# Fitting a minibinder to a helical face of FlgN

The binder covered a mostly helical surface of the flagellar protein FlgN, where a strip of aromatic and aliphatic side chains ran between charged residues. All structures and binding effects described here were computed, and none was measured.

FlgN sequence: MNTKLGKILAEISAGELIDKITILEIKKVKITSKDKLIEIEKELLSLNKTMKDFISDDSKIAKFISDLKNINLKLWDIEDGKRMAEKNNDFSKKFIELARNVYKFNDERAKIKLAINNTLGSNIKEVKSYE

Starting minibinder: MTLKEKAEKLLSMLENGEFDENNEESYEKVGKVFAKLFNQALDEYSYEELNGFYDEDLDDEEFLKAFAEFILELVQ

Co-folded model of the target and the binder:
């Protein structure tokens, strides 16, 4: 057996943590590979513990969490649409609409993450690199 | 083709008037070139790195042009 690497710790914002959790919740429902589900469950368990330990009251952000999960589900469906377009060789007006929606929903995702950070007073607020 | 070459091809097509919002064949022709560019960009960059140009008021041609121009700036 190889030497097992220990935990790697990095400070992230509350918005980033919750975003990762909502994405993992979607993956848990959508993905059927047992090997991948093991890794998803392990990561989700770890992040849920972090949330419990450091975000003692999430009642003020409950709607933001729900909205963030809904946005991430829409982005998941867009990724499926990209794969279907490639499979069917279907690169039309609908693909351009799909690409525009990547930007629309990621813009909304960023706004919700910022709102979570501001509402909770997150110590870290990740800065966007470019515009 | 590189990201740069794909973006240049898309811009050349737009500048030559190959996109017509009222012509479904032009959508397919230009959309095929755009899709290859877009999918490769998302393979190589995060959304956060690609998010510099977005404006929901752009029409389809303006969106395609703005995306291709942004890619050229990004890879310079």

The binder had 76 residues; below, numbers up to 76 refer to the binder and higher numbers to FlgN. At the start, the binder's second helix lay across the target's Phe91, Phe95, Ile96 and Ala99. A long loop passed over Tyr103, and the third helix returned along Arg100 and Ile96. Each variant was made from the running best and compared with it.

## The loop and helices around FlgN Tyr103

Changing tyrosine 47 to asparagine and leucine 50 to glutamate left predicted binding essentially unchanged. Tyr47 had rested against Val102 and Asn106, whereas Asn47 found no lasting partner. Glu50 only grazed Tyr103 and Lys128, without the backbone hydrogen bond that Leu50 had made to Tyr103. Those original contacts apparently contributed little, and the starting design was kept.

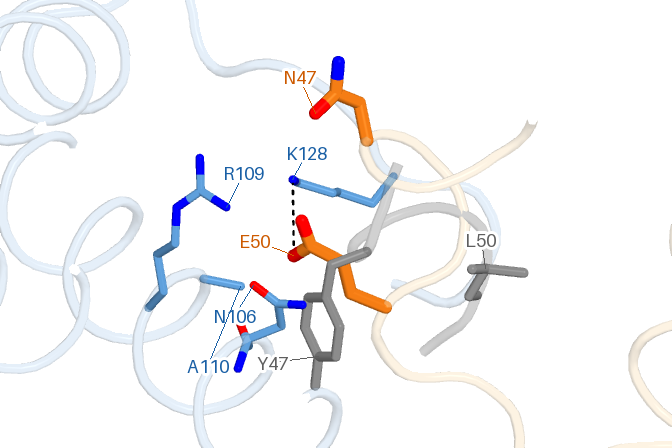
Tyrosine 47 to asparagine and leucine 50 to glutamate, with the old binder overlaid on the new pose, old side chains gray, new ones orange, and FlgN Asn106, Arg109, Ala110 and Lys128 blue. Here and below, any dashes link polar atoms that lie close in one sampled model; the text follows the consensus of the predictions, so the two can differ.

Predicted binding was reduced by phenylalanine 34 to alanine, alanine 35 to isoleucine and leucine 50 to methionine. This variant could not be placed reliably on FlgN. Removing a ring that had touched Phe95, Ile96 and Ala99 may have left a hollow, while isoleucine may have crowded Phe91 and Phe95.

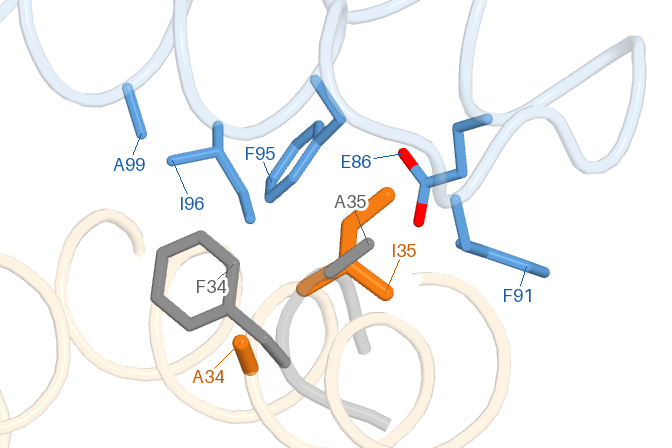
Alanine 35 to isoleucine and phenylalanine 34 to alanine, near FlgN Phe91, Phe95 and Ile96.

Together, tyrosine 47 to phenylalanine and phenylalanine 67 to histidine were expected to enhance affinity greatly. Without its hydroxyl, the ring at 47 left Val102 and settled against Tyr103, Asn106 and Asp107. His67, in the third helix, preserved the contact with Tyr103 and added a hydrogen bond, plausibly satisfying that tyrosine's hydroxyl as phenylalanine could not. Binder Asn51 also gained a hydrogen bond to Asp107. Neither substitution could be credited alone, and both entered the running best.

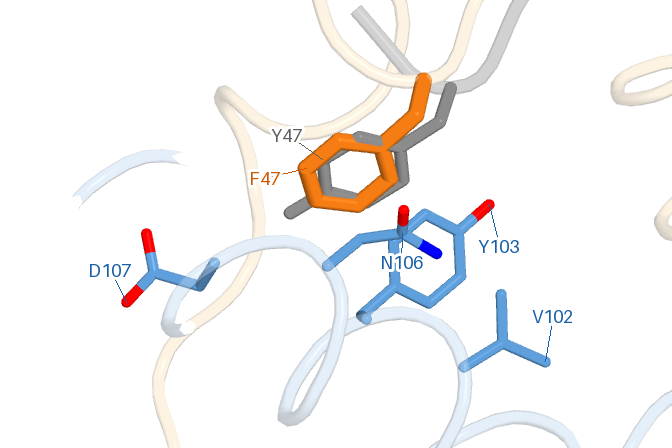
Tyrosine 47 to phenylalanine, beside FlgN Val102, Tyr103, Asn106 and Asp107.

A variant combining lysine 32 to aspartate, phenylalanine 47 to valine and phenylalanine 63 to alanine was predicted to be damaging. Phe63 had spanned Ile96, Ala99, Arg100 and Tyr103, but alanine reached only Arg100. Val47 lost Asp107, and Asp32 scarcely met Phe91. Thinner coverage of the hydrophobic strip was a likely cause.

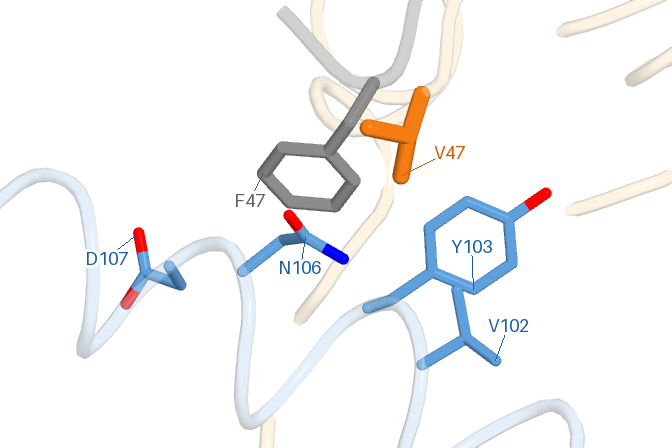
Phenylalanine 47 to valine, with FlgN Tyr103, Asn106 and Asp107.

## The Phe91 patch and the Asp107 edge

With lysine 32 to alanine, asparagine 39 to phenylalanine and asparagine 51 to glycine, predicted binding improved. Asn39 had offered a hydrogen bond to Glu86; Phe39 instead lay against Lys82, Glu86, Phe91 and Phe95, probably burying more nonpolar surface. Ala32 largely released Phe91. Gly51 gave up the asparagine's bond to Asp107, while binder Glu48 paired backbone to backbone with Ser129, perhaps because glycine let the loop bend differently. All three substitutions were carried forward.

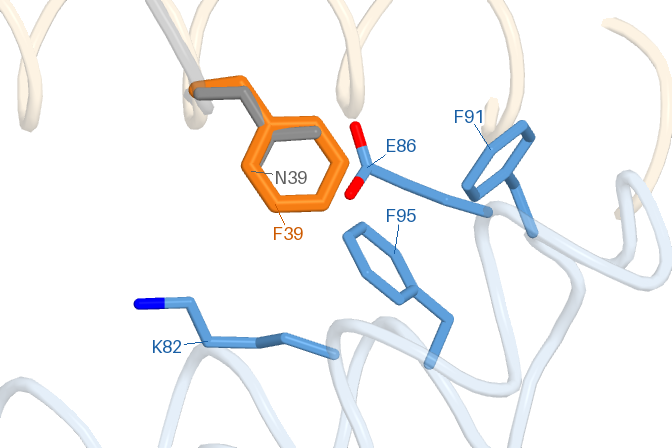
Asparagine 39 to phenylalanine, among FlgN Lys82, Glu86, Phe91 and Phe95.

Glycine 51 to leucine, phenylalanine 53 to tyrosine and aspartate 60 to alanine were jointly expected to reduce affinity sharply. Leu51 gained packing against Tyr103 and Asp107, and Tyr53 stayed on Tyr103, but Glu48 lost its bonds to Ser129. Ala60 also forfeited the aspartate's salt bridges to Lys93 and Arg100. The added packing seemingly could not repay these polar losses.

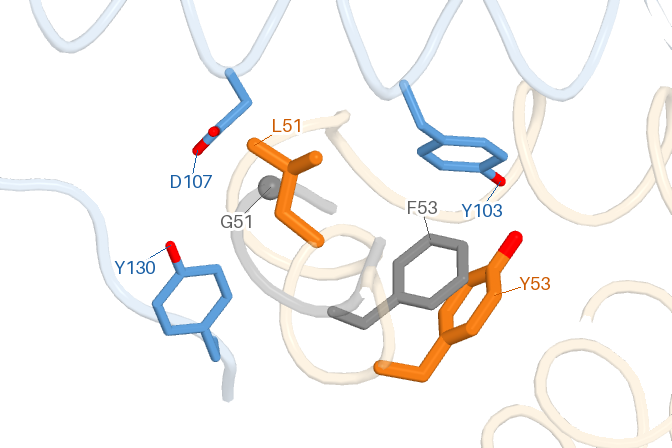
Glycine 51 to leucine and phenylalanine 53 to tyrosine, near FlgN Tyr103, Asp107 and Tyr130.

On its own, tyrosine 27 to leucine was predicted to be tolerated. Leucine still met Ser92 and Lys93, though it lacked the tyrosine's contact with Ile96 and hydrogen bond to Lys93. A new salt bridge from binder Glu21 to Lys93 may have compensated. The running best kept Tyr27.

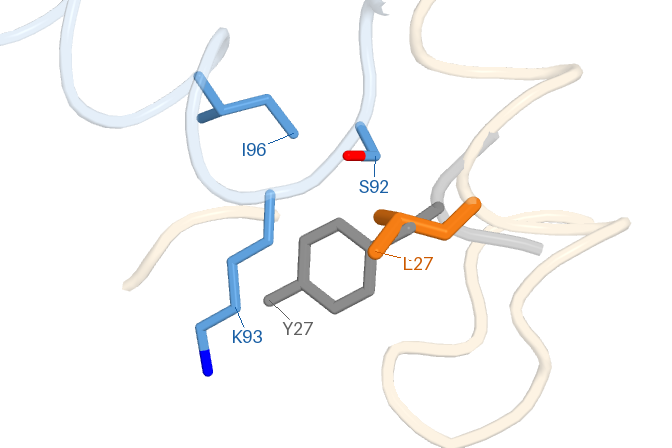
Tyrosine 27 to leucine, beside FlgN Ser92, Lys93 and Ile96.

Three substitutions in the second helix, glycine 31 to isoleucine, alanine 32 to isoleucine and phenylalanine 34 to isoleucine, greatly reduced predicted binding. Ile31 reached Phe91, Ser92 and Ile96, and Ile32 remained marginal. Ile34 held none of the ring's contacts with Phe95, Ile96 and Ala99, and Tyr27 lost its bond to Lys93. Bulk had probably been added where the helix needed clearance and removed where it needed reach.

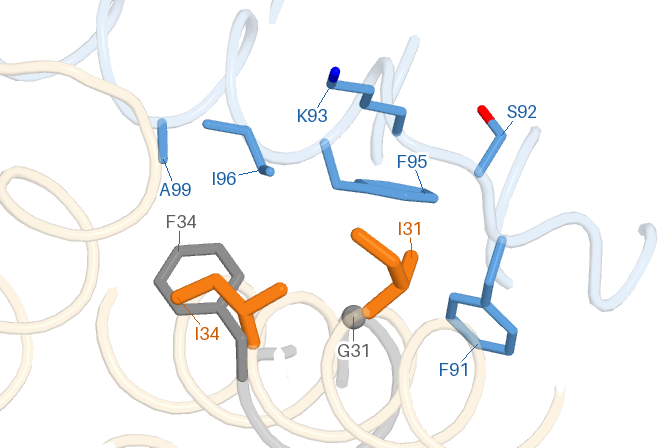
Glycine 31 to isoleucine and phenylalanine 34 to isoleucine, facing FlgN Phe91, Phe95 and Ile96.

Pairing alanine 35 to valine with aspartate 59 to glutamine was predicted to be severely damaging. No dependable arrangement of the complex emerged, so there were no new contacts to interpret. Asp59 had bonded to Arg100 through its backbone, which glutamine could in principle also do. That made a branched valine against Phe91 and Phe95 the likelier, though unproven, problem.

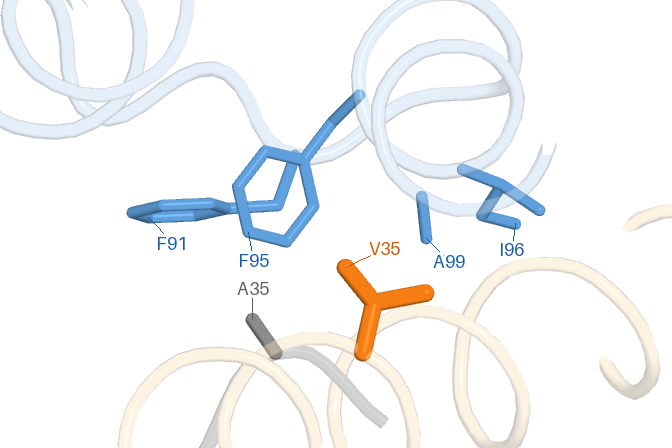
Alanine 35 to valine, near FlgN Phe91 and Phe95.

Alanine 35 to isoleucine, this time with glutamate 49 to serine, was expected to reduce affinity substantially. Ile35 still touched Phe91 and Phe95, but binder positions 48 and 49 both lost their backbone bonds to Ser129. A larger residue at 35 may have nudged the binder enough to disturb the loop, although Ser49 could have done so directly.

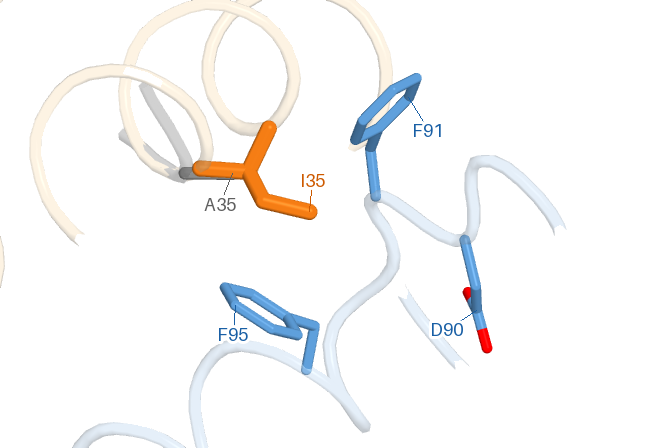
Alanine 35 to isoleucine, with FlgN Asp90, Phe91 and Phe95.

Restoring three starting residues, through alanine 32 to lysine, phenylalanine 47 to tyrosine and glycine 51 to asparagine, reduced predicted binding. Lys32 regained Phe91, but Tyr47 no longer lay against Tyr103. The loop also lost backbone bonds to Ser129 and the one from Gly52 to Asp107. Since Phe39 was still present, its ring apparently could not sustain the interface at the same level by itself.

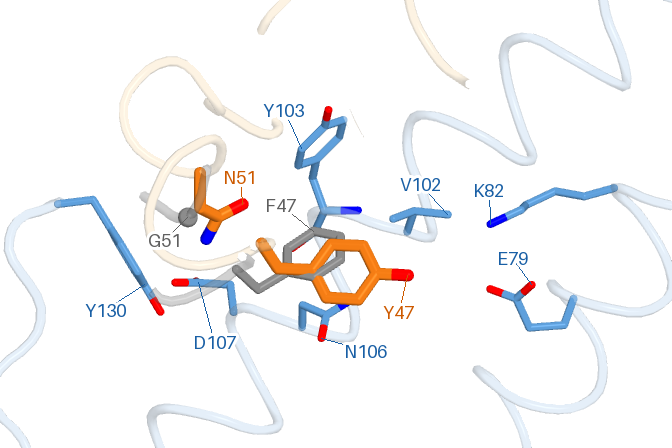
Phenylalanine 47 to tyrosine and glycine 51 to asparagine, around FlgN Val102, Tyr103, Asn106 and Asp107.

The single substitution glycine 31 to tryptophan was predicted to be highly damaging. Glycine had merely brushed Phe91; the indole lay on Ile96 and Arg100, the binder shifted, and Tyr27 came away from Lys93 and Ile96. As with isoleucine here, new contacts seemed to come at the expense of the helix's close approach.

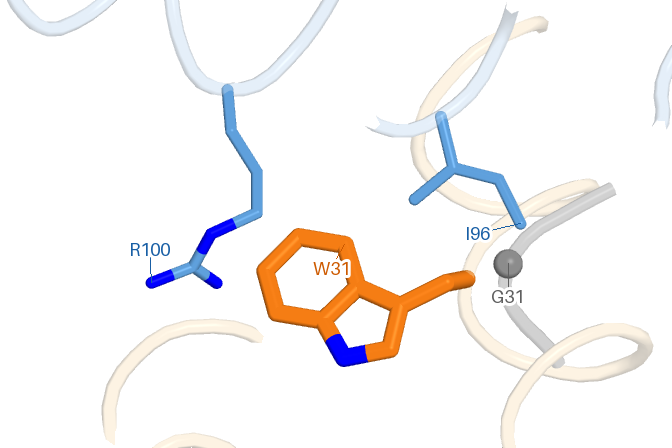
Glycine 31 to tryptophan near FlgN Ile96 and Arg100, with the old binder overlaid on the new pose.

## The Ser129 segment and the central aromatic surface

Predicted binding was about the same after glutamate 48 to glutamine. The residue exchanged its contact with Lys128 for one with Glu126 and kept its backbone pairing with Ser129, although neighbouring Glu49 lost its own bond there. This suggested that the main chain mattered more than the charge at 48. Glutamate was retained.

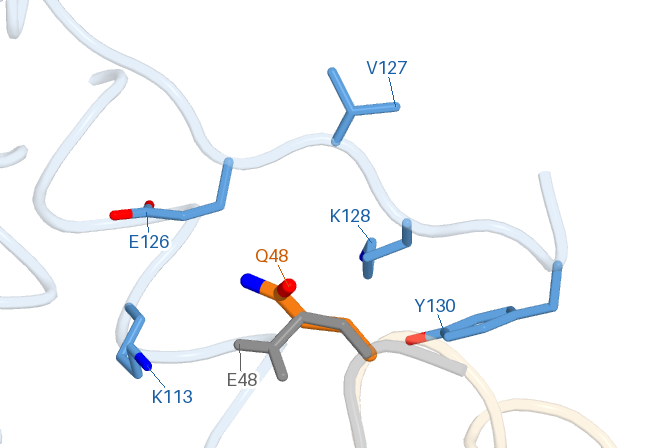
Glutamate 48 to glutamine, near FlgN Glu126, Lys128 and Tyr130.

Combining phenylalanine 34 to valine, leucine 50 to lysine and phenylalanine 53 to methionine was expected to reduce affinity steeply. Val34 hardly reached Phe95 and missed Ile96 and Ala99. Met53 maintained contact with Tyr103, Lys50 lost what had been only a glancing touch, and the Glu48 pairing with Ser129 disappeared. The outcome fitted a need for a large ring at 34, without isolating it.

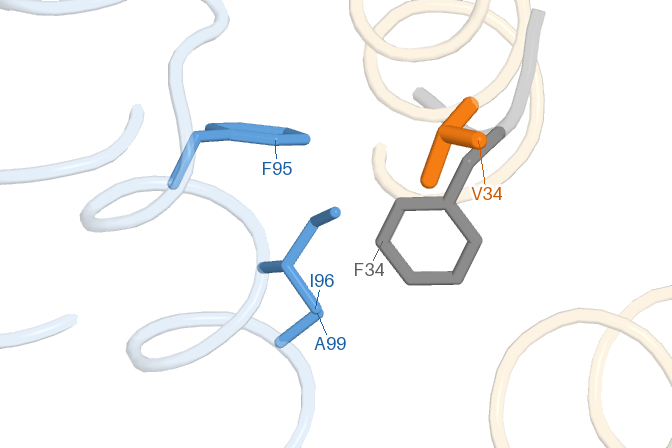
Phenylalanine 34 to valine, facing FlgN Phe95, Ile96 and Ala99.

Glycine 51 to serine, with no accompanying substitution, reduced predicted binding. Neither residue made much direct contact, yet serine cost the backbone bonds from Glu48 and Glu49 to Ser129 and from Gly52 to Asp107. Glycine can adopt backbone angles that are difficult for other residues, which would explain why leucine, asparagine and serine all coincided with a loosened loop.

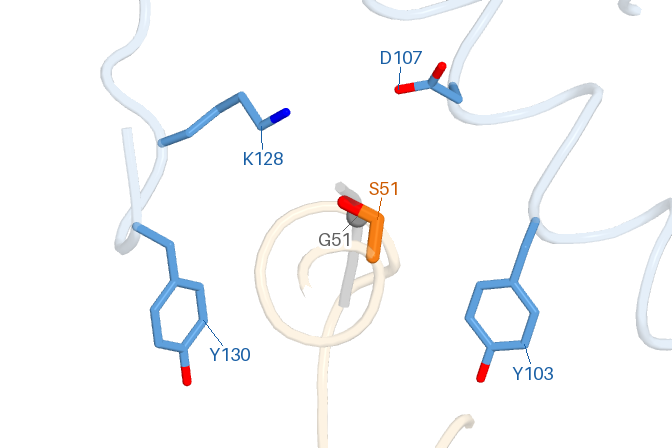
Glycine 51 to serine, among FlgN Tyr103, Asp107, Lys128 and Tyr130.

Further along the loop, tyrosine 54 to serine was predicted to be damaging. The ring had covered Arg100, Tyr103 and Lys104, whereas serine made no persistent contact. Backbone bonds to Ser129 and Asp107 vanished too, so the tyrosine probably helped seat the whole loop. A new salt bridge from binder Asp55 to Arg100 did not make up the difference.

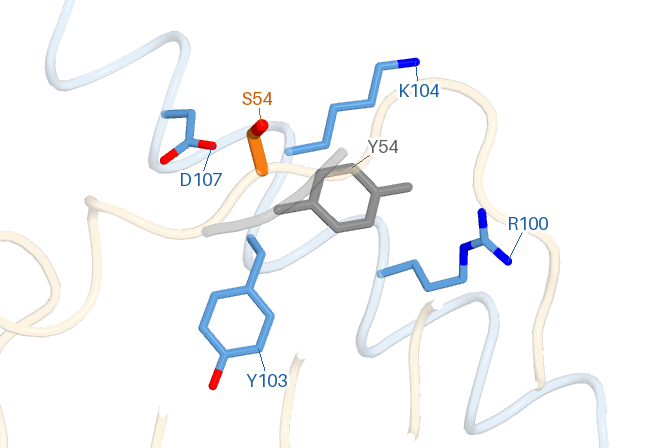
Tyrosine 54 to serine, beside FlgN Arg100, Tyr103 and Lys104.

In the second helix, phenylalanine 38 to tryptophan was expected to reduce affinity. The indole kept Phe95, Ala99 and Val102, added Lys82 and Leu98, and hydrogen bonded to Tyr103. However, Phe47 left Tyr103 and Glu48 separated from Ser129. The larger ring may have won its local contacts by displacing the loop.

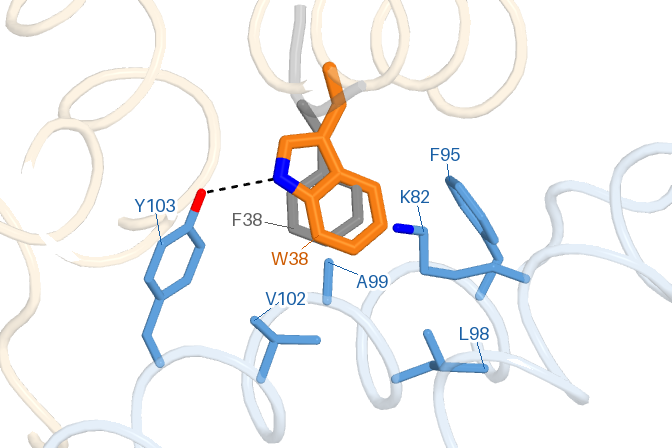
Phenylalanine 38 to tryptophan, with FlgN Phe95, Leu98, Val102 and Tyr103.

Changing leucine 58 to methionine was predicted to be advantageous, and this variant became the running best. Both residues made the same backbone hydrogen bond to Arg100, so the local contacts did not explain the gain. Elsewhere, Phe63 recovered Ala99 and Phe70 reached Tyr130, while Glu49 and Glu56 lost backbone bonds to the target. The flexible methionine may have let the third helix settle differently.

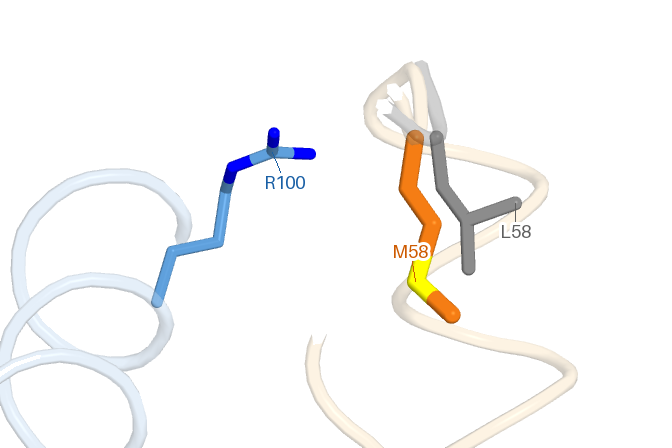
Leucine 58 to methionine, beside FlgN Arg100.

## The whole interface

The best design overall carried asparagine 39 to phenylalanine and lysine 32 to alanine in the second helix; tyrosine 47 to phenylalanine, asparagine 51 to glycine and leucine 58 to methionine in the loop; and phenylalanine 67 to histidine in the third helix. Its predicted binding was greatly improved over the start, and its interface was modelled with confidence.

Final minibinder: MTLKEKAEKLLSMLENGEFDENNEESYEKVGAVFAKLFFQALDEYSFEELGGFYDEDMDDEEFLKAHAEFILELVQ

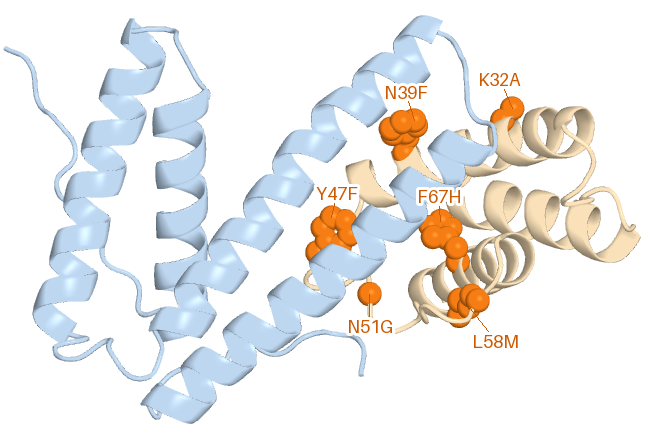
The final complex, with FlgN pale blue, the binder pale orange and side chains that differ from the start as orange spheres.

The predictions favored aromatic coverage of FlgN's hydrophobic strip, supplied by binder Phe34, Phe38, Phe39, Phe47, Tyr54 and Phe63, with His67 as a polar partner for the target's Tyr103. At the margins, they favored Asp60 between Lys93 and Arg100, methionine at 58, and a glycine at 51 that appeared to let the loop pair with Ser129. Several of these preferences rested on combined substitutions; those at 31, 38, 51, 54 and 58 were tested singly.

Leucine at 27 and glutamine at 48 were tolerated. The predictions argued against enlarging Gly31 or Ala35, shrinking the rings at 34, 54 or 63, placing tryptophan at 38, or giving position 51 a side chain. Extra local contacts were generally disfavored when they came with a shifted binder or a loop that had let go of the target's backbone.